# Designing a minibinder against Antitoxin

The target is Antitoxin: MTVTAMRQAKQGKDDHSPVVAAFWDFSAGREKLSEAERLQQIRDGFAADLVQAVKATFTLPERSLETLLNASISTLERRRRERKVLDPVASERLDRIAMVCQLAEDVFESRQAAAEWMSRANRSLGDQAPIMLCETEIGAKQVRRVLNALDWGGAA

The starting binder: MKNLVKRLRKHMSDEFVDALLRLIRMGADRAELEAFLAENGGDNPEAHDIVRSHLDAMDRMLSQ

This is the structural model for those sequences.
């Protein structure tokens, strides 16, 4: 597969999805929040609609989504249909994912490249996808370390 | 990533740099990136030093 063919296919699919755009808009909005504001939003809970945004952006199987958000698909779908918010655990995980994804977008200068990198098994991370490591704060810290190394390693 | 790309493009083709970036985006490890460099980096010691220095910095950060 050529580099050009891969770029064209990715561009045509991911850039046009309003659900994917919703995830990145949510993620971009978090950069300017204080810690107190982030904490309050997590306590209030994020719209369950964002679950489908995460699933679509990172092409997550349902089982992976359940693990990442600590909730069954049936629970997540019910909350979405009822226009309710996610519980605090899922909201905290979503906040963490969004923050790591801002760093990934900055490093790769492309939402598509960031989503691809976050979704693929990574040998430097024990063959785990970076997004799945964001299930825990320690895992997310490891992901941030790799992203920073990609961005700053040549400058040091 | 900007610093790596900027430095490499002084010494290597856009095709080489773009292919290297694709491998990084796909999650390639150090061994895979070194294999790519050996096969595609030619006799260009500056490019080899730039890539290896970046990989060394990544290893140091990951071991912390």
């Amino acid at each position: 597969m050529t580099v050009t063919a891969m770029r064209q296919a990715k561009q045509g699919k991911d850039d046009h999805s309003p659900v994917v755009a919703a995830f990145w808009d949510f993620s971009a909005g978090r950069e300017k929040l204080s810690e107190a504001e982030r904490l309050q939003q997590i306590r209030d809970g994020f719209a369950a609609d964002l679950v489908q945004a995460v699933k679509a952006t990172f092409t997550l199987p349902e089982r992976s989504l359940e693990t990442l958000l600590n909730a069954s698909i049936s629970t997540l779908e019910r909350r979405r249909r009822e226009r309710k918010v996610l519980d605090p655990v899922a909201s905290e995980r979503l906040d963490r994912i969004a923050m790591v994804c801002q760093l990934a977008e900055d490093v790769f200068e492309s939402r598509q490249a960031a989503a691809e990198w976050m979704s693929r098994a990574n040998r430097s991370l024990g063959d785990q996808a970076p997004i799945m490591l964001c299930e825990t704060e320690i895992g997310a810290k490891q992901v941030r370390r790799v992203l920073n190394a990609l961005d700053w390693g040549g400058a040091a | 990533m900007k610093n790596l790309v900027k430095r490499l493009r002084k010494h290597m083709s856009d095709e080489f740099v773009d292919a290297l970036l694709r491998l990084i985006r796909m999650g390639a490890d150090r061994a895979e990136l070194e294999a790519f460099l050996a096969e595609n980096g030619g006799d260009n010691p500056e490019a080899h030093d730039i890539v290896r220095s970046h990989l060394d910095a990544m290893d140091r950060m990951l071991s912390q």

All structures here were computed, and each substitution's effect on binding was predicted rather than measured.

## Along the binder's helices

The first design, N3M in helix 1, was predicted to be neutral. The starting binder had no reliable pose on the target, and trading a polar amide for a greasy methionine did not give it one. The starting sequence remained the current lead.

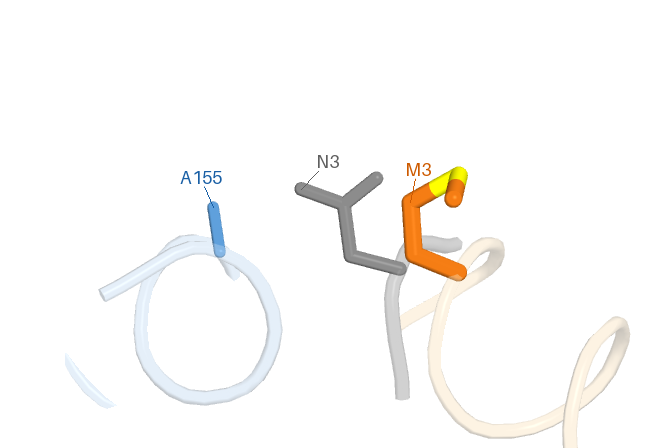
N3M near target A155, with the old side chain in gray, the new one in orange and target residues in blue. Throughout, dashed lines are the polar contacts of just the one model drawn; the text goes by what most predictions agree on, which may be fewer bonds.

M26A+H54Q, in helices 2 and 4, also left predicted binding about the same. The binder's placement was still uncertain, so neither substitution could be tied to a contact, and the pair was dropped.

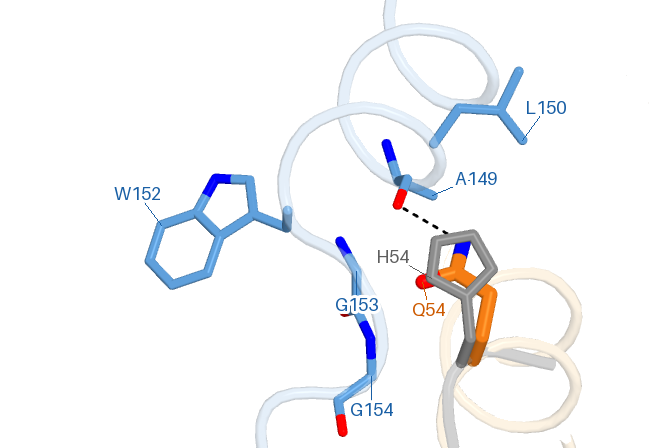
H54Q beside target A149, L150, W152, G153 and G154.

D18E in helix 2 was expected to make little difference to affinity. It lengthened the side chain while preserving its negative charge, and again no dependable pose emerged.

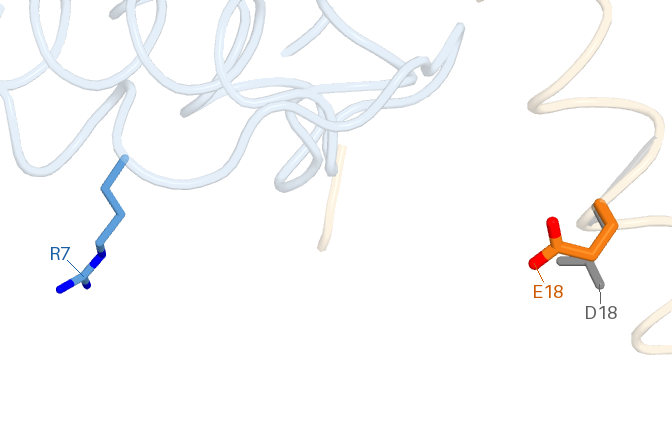
D18E near the target's R7.

L62F, near the end of helix 4, gave a poorer predicted binder. The aromatic ring may have been too bulky, but neither version had a trustworthy pose in which to check that idea.

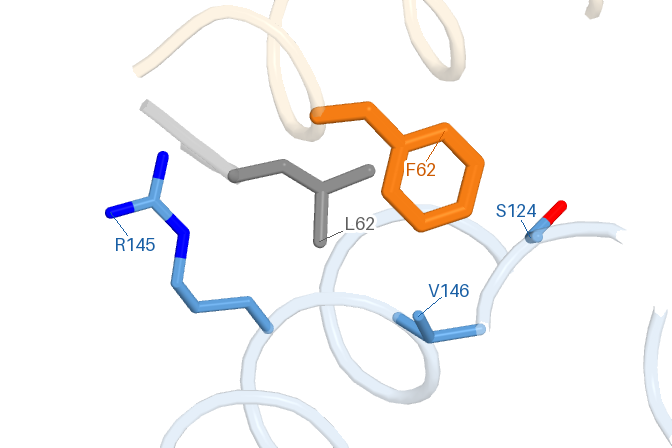
L62F with target S124, R145 and V146.

## Helix 2 and the adjoining loop

M26Q was predicted to be beneficial and became the current lead. The binder now had a defined pose, with Q26 resting against target R120. Glutamine has roughly the reach of methionine but ends in a polar amide, which plausibly makes it a better neighbor for an arginine.

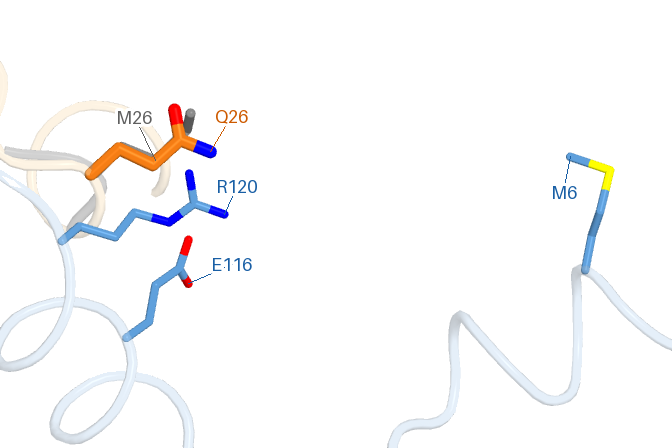
M26Q with the target's M6, E116 and R120.

K2E+Q26E was expected to reduce affinity. In the current lead, binder K2 grazed target E109 and Q26 lay on R120; with the glutamates, the pose became unreliable. An acid at position 2 could repel E109. One at position 26 might suit R120, but would also sit near target E116. Either substitution could have been responsible, and both were discarded.

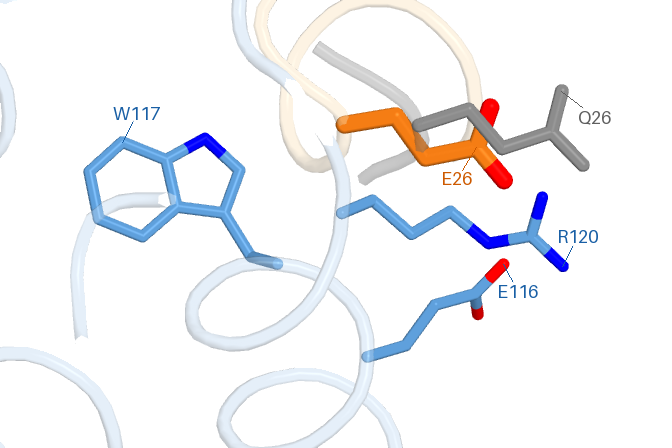
Q26E laid onto the earlier design's pose, with target E116, W117 and R120.

D29E, in the loop after helix 2, was predicted to weaken binding. D29 had packed against target R123, whereas the glutamate variant could not be placed with confidence. Since the charge was unchanged, the shorter reach of aspartate may be what suited this spot.

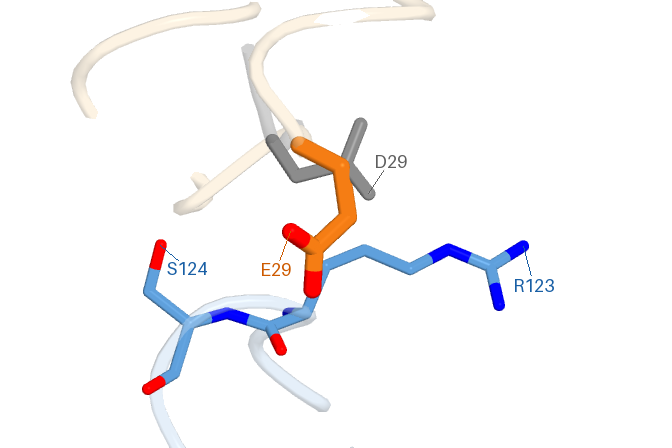
D29E laid onto the earlier design's pose, with target R123 and S124.

Next door, A28N was expected to be a weaker binder. A28 had only brushed target R123, yet with asparagine the pose was no longer well defined. So faint a contact explains little, though the loop may have limited room for a larger residue.

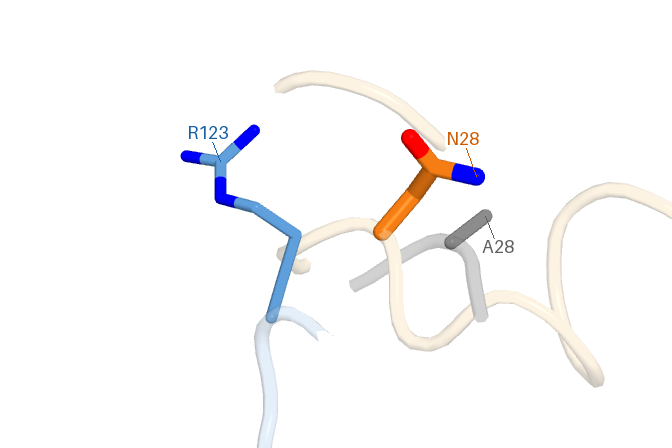
A28N beside target R123.

## The outer helices and the central loop

N3F+H54Q was predicted to strengthen binding greatly and took over as the current lead. N3 had lain against target G154, while F3 packed on W152, pairing one aromatic side chain with another. H54 had contacted target L150 and G153 and hydrogen-bonded to the backbone of G154. Q54 stayed on G153 but bonded to the backbone of A149.

The interface shifted elsewhere too. Binder M1 gained a backbone-to-backbone hydrogen bond with target V107 and packed on F108, while binder M61 traded target N148 for R145. Binder I24 lost touch with F108, and M58 with A149. The aromatic pairing is an appealing explanation, especially as H54Q had been part of a neutral design earlier. That was a different background, however, and N3F was never tried alone, so the credit belongs to the pair.

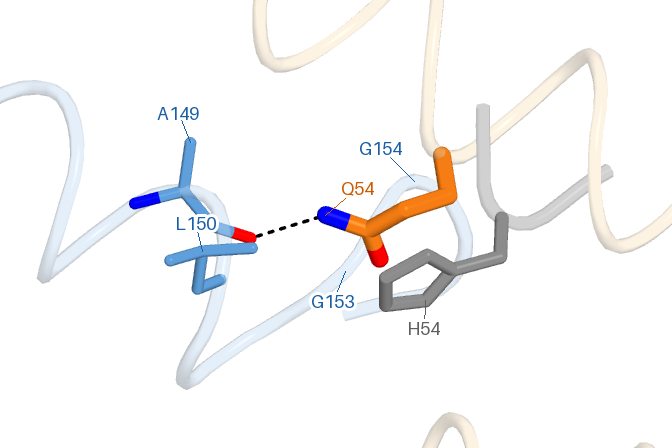
H54Q with target A149, L150, G153 and G154.

A28L+D29N was predicted to be strongly deleterious. In the current lead, A28 skimmed target S124, and D29 both packed on R123 and formed a salt bridge with it. The variant had no reliable pose. Asparagine removes the charge that a salt bridge needs, and leucine may crowd the loop, but their effects could not be separated.

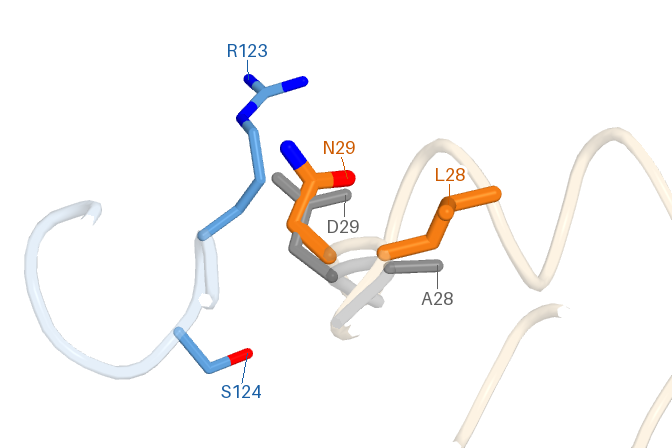
A28L+D29N laid onto the earlier design's pose, with target R123 and S124.

M61A in helix 4 gave a much better predicted binder and became the current lead. M61 had packed on target R145 and A149, with a backbone hydrogen bond to R145. Alanine preserved both interactions with R145 and touched V146 in place of A149. A small, helix-favoring residue may have let the end of helix 4 settle more snugly against the target's helix.

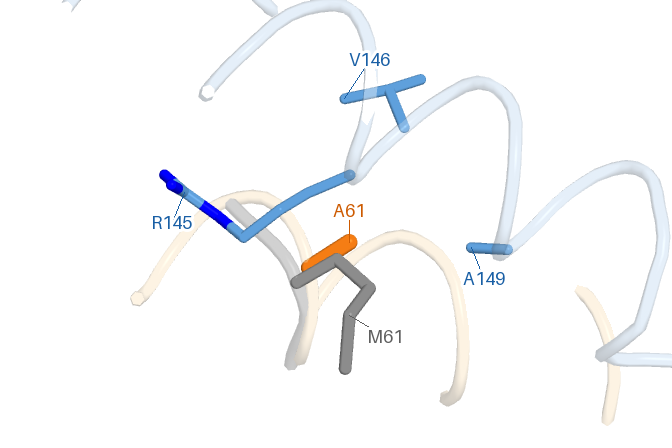
M61A with target R145, V146 and A149.

R30K in helix 3 was expected to reduce affinity and was not kept. Arginine and lysine are both positive, and each made only glancing contact with target S124. The contacts did not account for the loss.

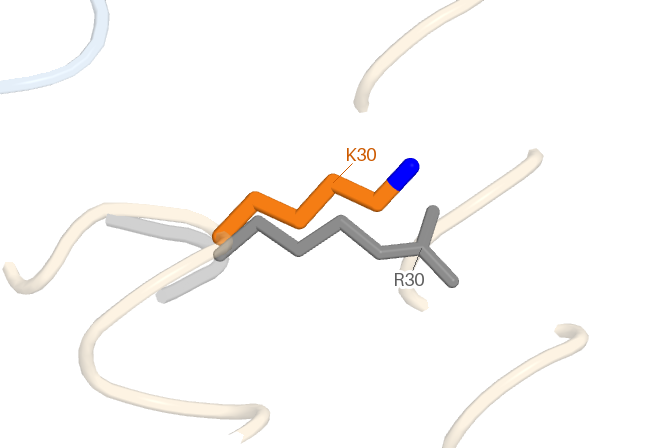
R30K, with no target residue close enough to be drawn.

## Around target L150 and W152

Q54F was predicted to be neutral. In the current lead, Q54 hydrogen-bonded to the backbone of target A149 and G154. Phenylalanine gave up those bonds, stayed against G153 and added packing on L150. Binder M58 gained contact with A149, while I24 lost L150. Nonpolar packing apparently made up for the hydrogen bonds, and Q54 was retained.

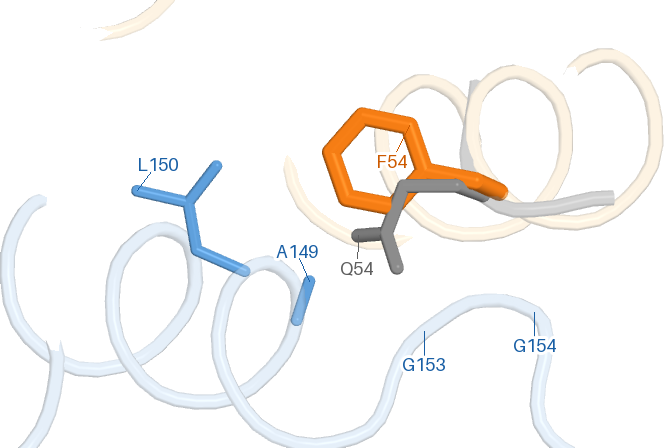
Q54F with target A149, L150, G153 and G154.

L4K in helix 1 was expected to be a far weaker binder. L4 had no persistent contact with the target. K4 reached target W152, but the salt bridge between binder K2 and target E109 disappeared. The leucine may help hold helix 1 in place within the binder, a job that a charged lysine would do poorly.

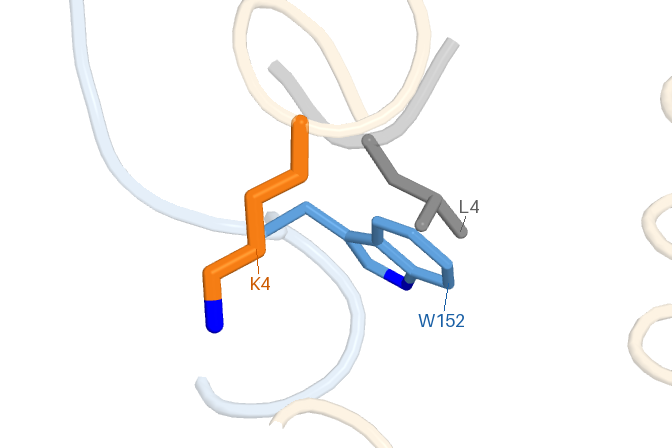
L4K beside target W152.

I24V in helix 2 was predicted to weaken binding sharply. I24 had packed on target L150, and V24 touched both L150 and F108, yet binder K2 again lost its salt bridge with E109. Valine is one carbon smaller, so the binder may have shifted to fill the gap. As with L4K, touching an additional target residue did not mean higher predicted affinity.

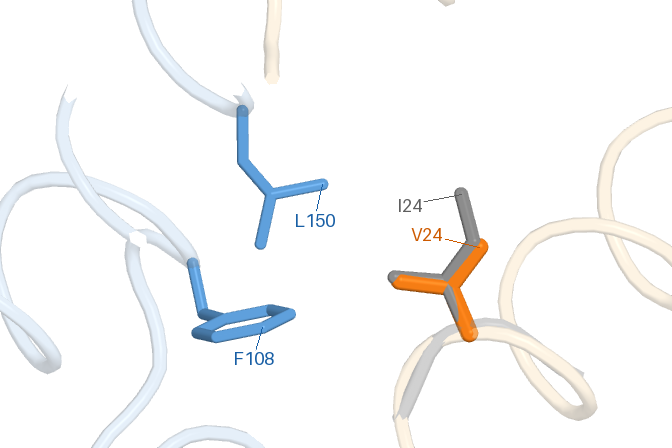
I24V with target F108 and L150.

## Around target S124

A28S left expected affinity essentially unchanged, and alanine stayed. Both residues made only light contact with target S124. Serine's tolerance here, set against the poorer predictions for designs carrying asparagine or leucine, suggests that small size matters at this position.

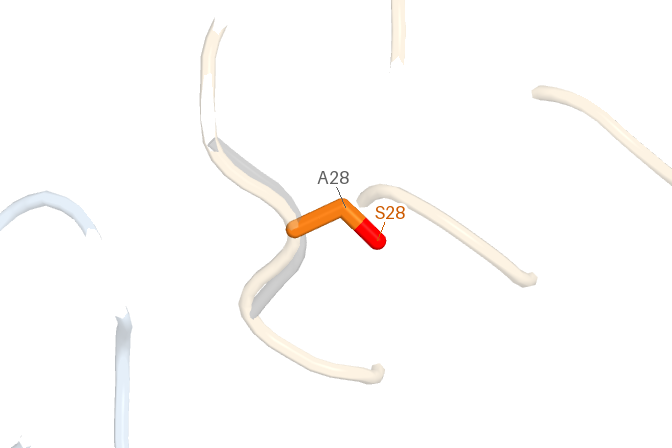
A28S, with no target residue near enough to be drawn.

D29P+L62V was predicted to be highly deleterious. P29 still packed on target R123, but without aspartate's charge and with a more constrained backbone. L62 had lain against target S124, L125 and V146; the shorter V62 lost V146 and gained a backbone hydrogen bond to Q142. Binder R25 also lost its salt bridge with target E116, and Q26 came away from R120. A distorted loop or a poorer fit at position 62 could each explain the outcome, and neither substitution was tested alone.

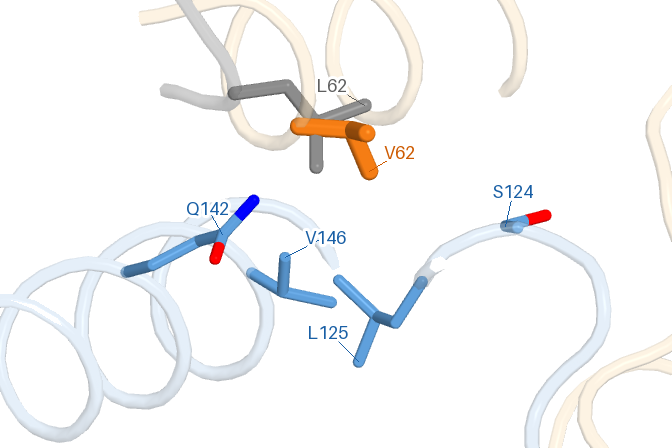
L62V with target S124, L125, Q142 and V146.

## What this target wants from a binder

The best design carried N3F+M26Q+H54Q+M61A. It was a far better predicted binder than the starting sequence and had a confidently modelled interface.

Its sequence: MKFLVKRLRKHMSDEFVDALLRLIRQGADRAELEAFLAENGGDNPEAHDIVRSQLDAMDRALSQ

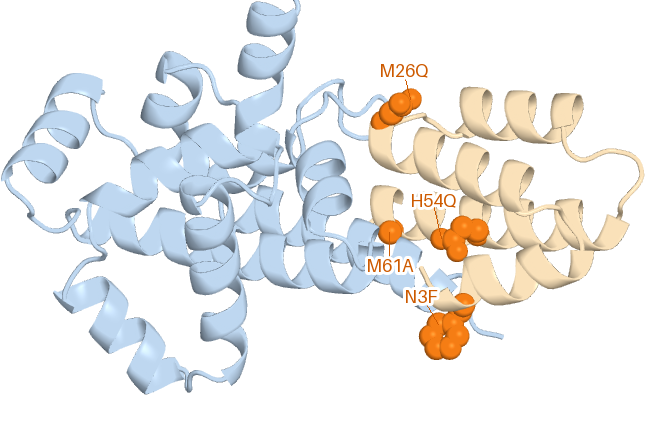
The whole final complex, with the target in pale blue, the binder in pale orange and side chains that differ from the start as orange spheres.

The predictions favor nonpolar cover for target F108, L150 and W152. Binder M1 packed on V107, F108 and L150, while I24 and M58 also met L150. F3 lay against W152 and A155, although its benefit was seen only together with H54Q. Position 54 accepted either a glutamine that bonded to the target's backbone or a phenylalanine that packed against it, and binder R7 also bonded to the backbone of G154. At the end of helix 4, the predictions favor a small alanine at 61, against target R145 and V146, and leucine at 62, against S124, L125 and V146.

Along the polar part of the site, they favor complementary charges: binder K2 with target E109, R25 with E116, and a short, acidic D29 beside R123. An uncharged glutamine suited position 26, next to R120. The loop that follows, where binder G27 made a backbone hydrogen bond with R123, did best with alanine or serine at 28.

The predictions argue against lengthening D29, enlarging position 28 beyond serine, shrinking I24 or putting an aromatic ring at 62. They also disfavor lysine in place of L4 or R30, even though those residues had little direct contact with the target.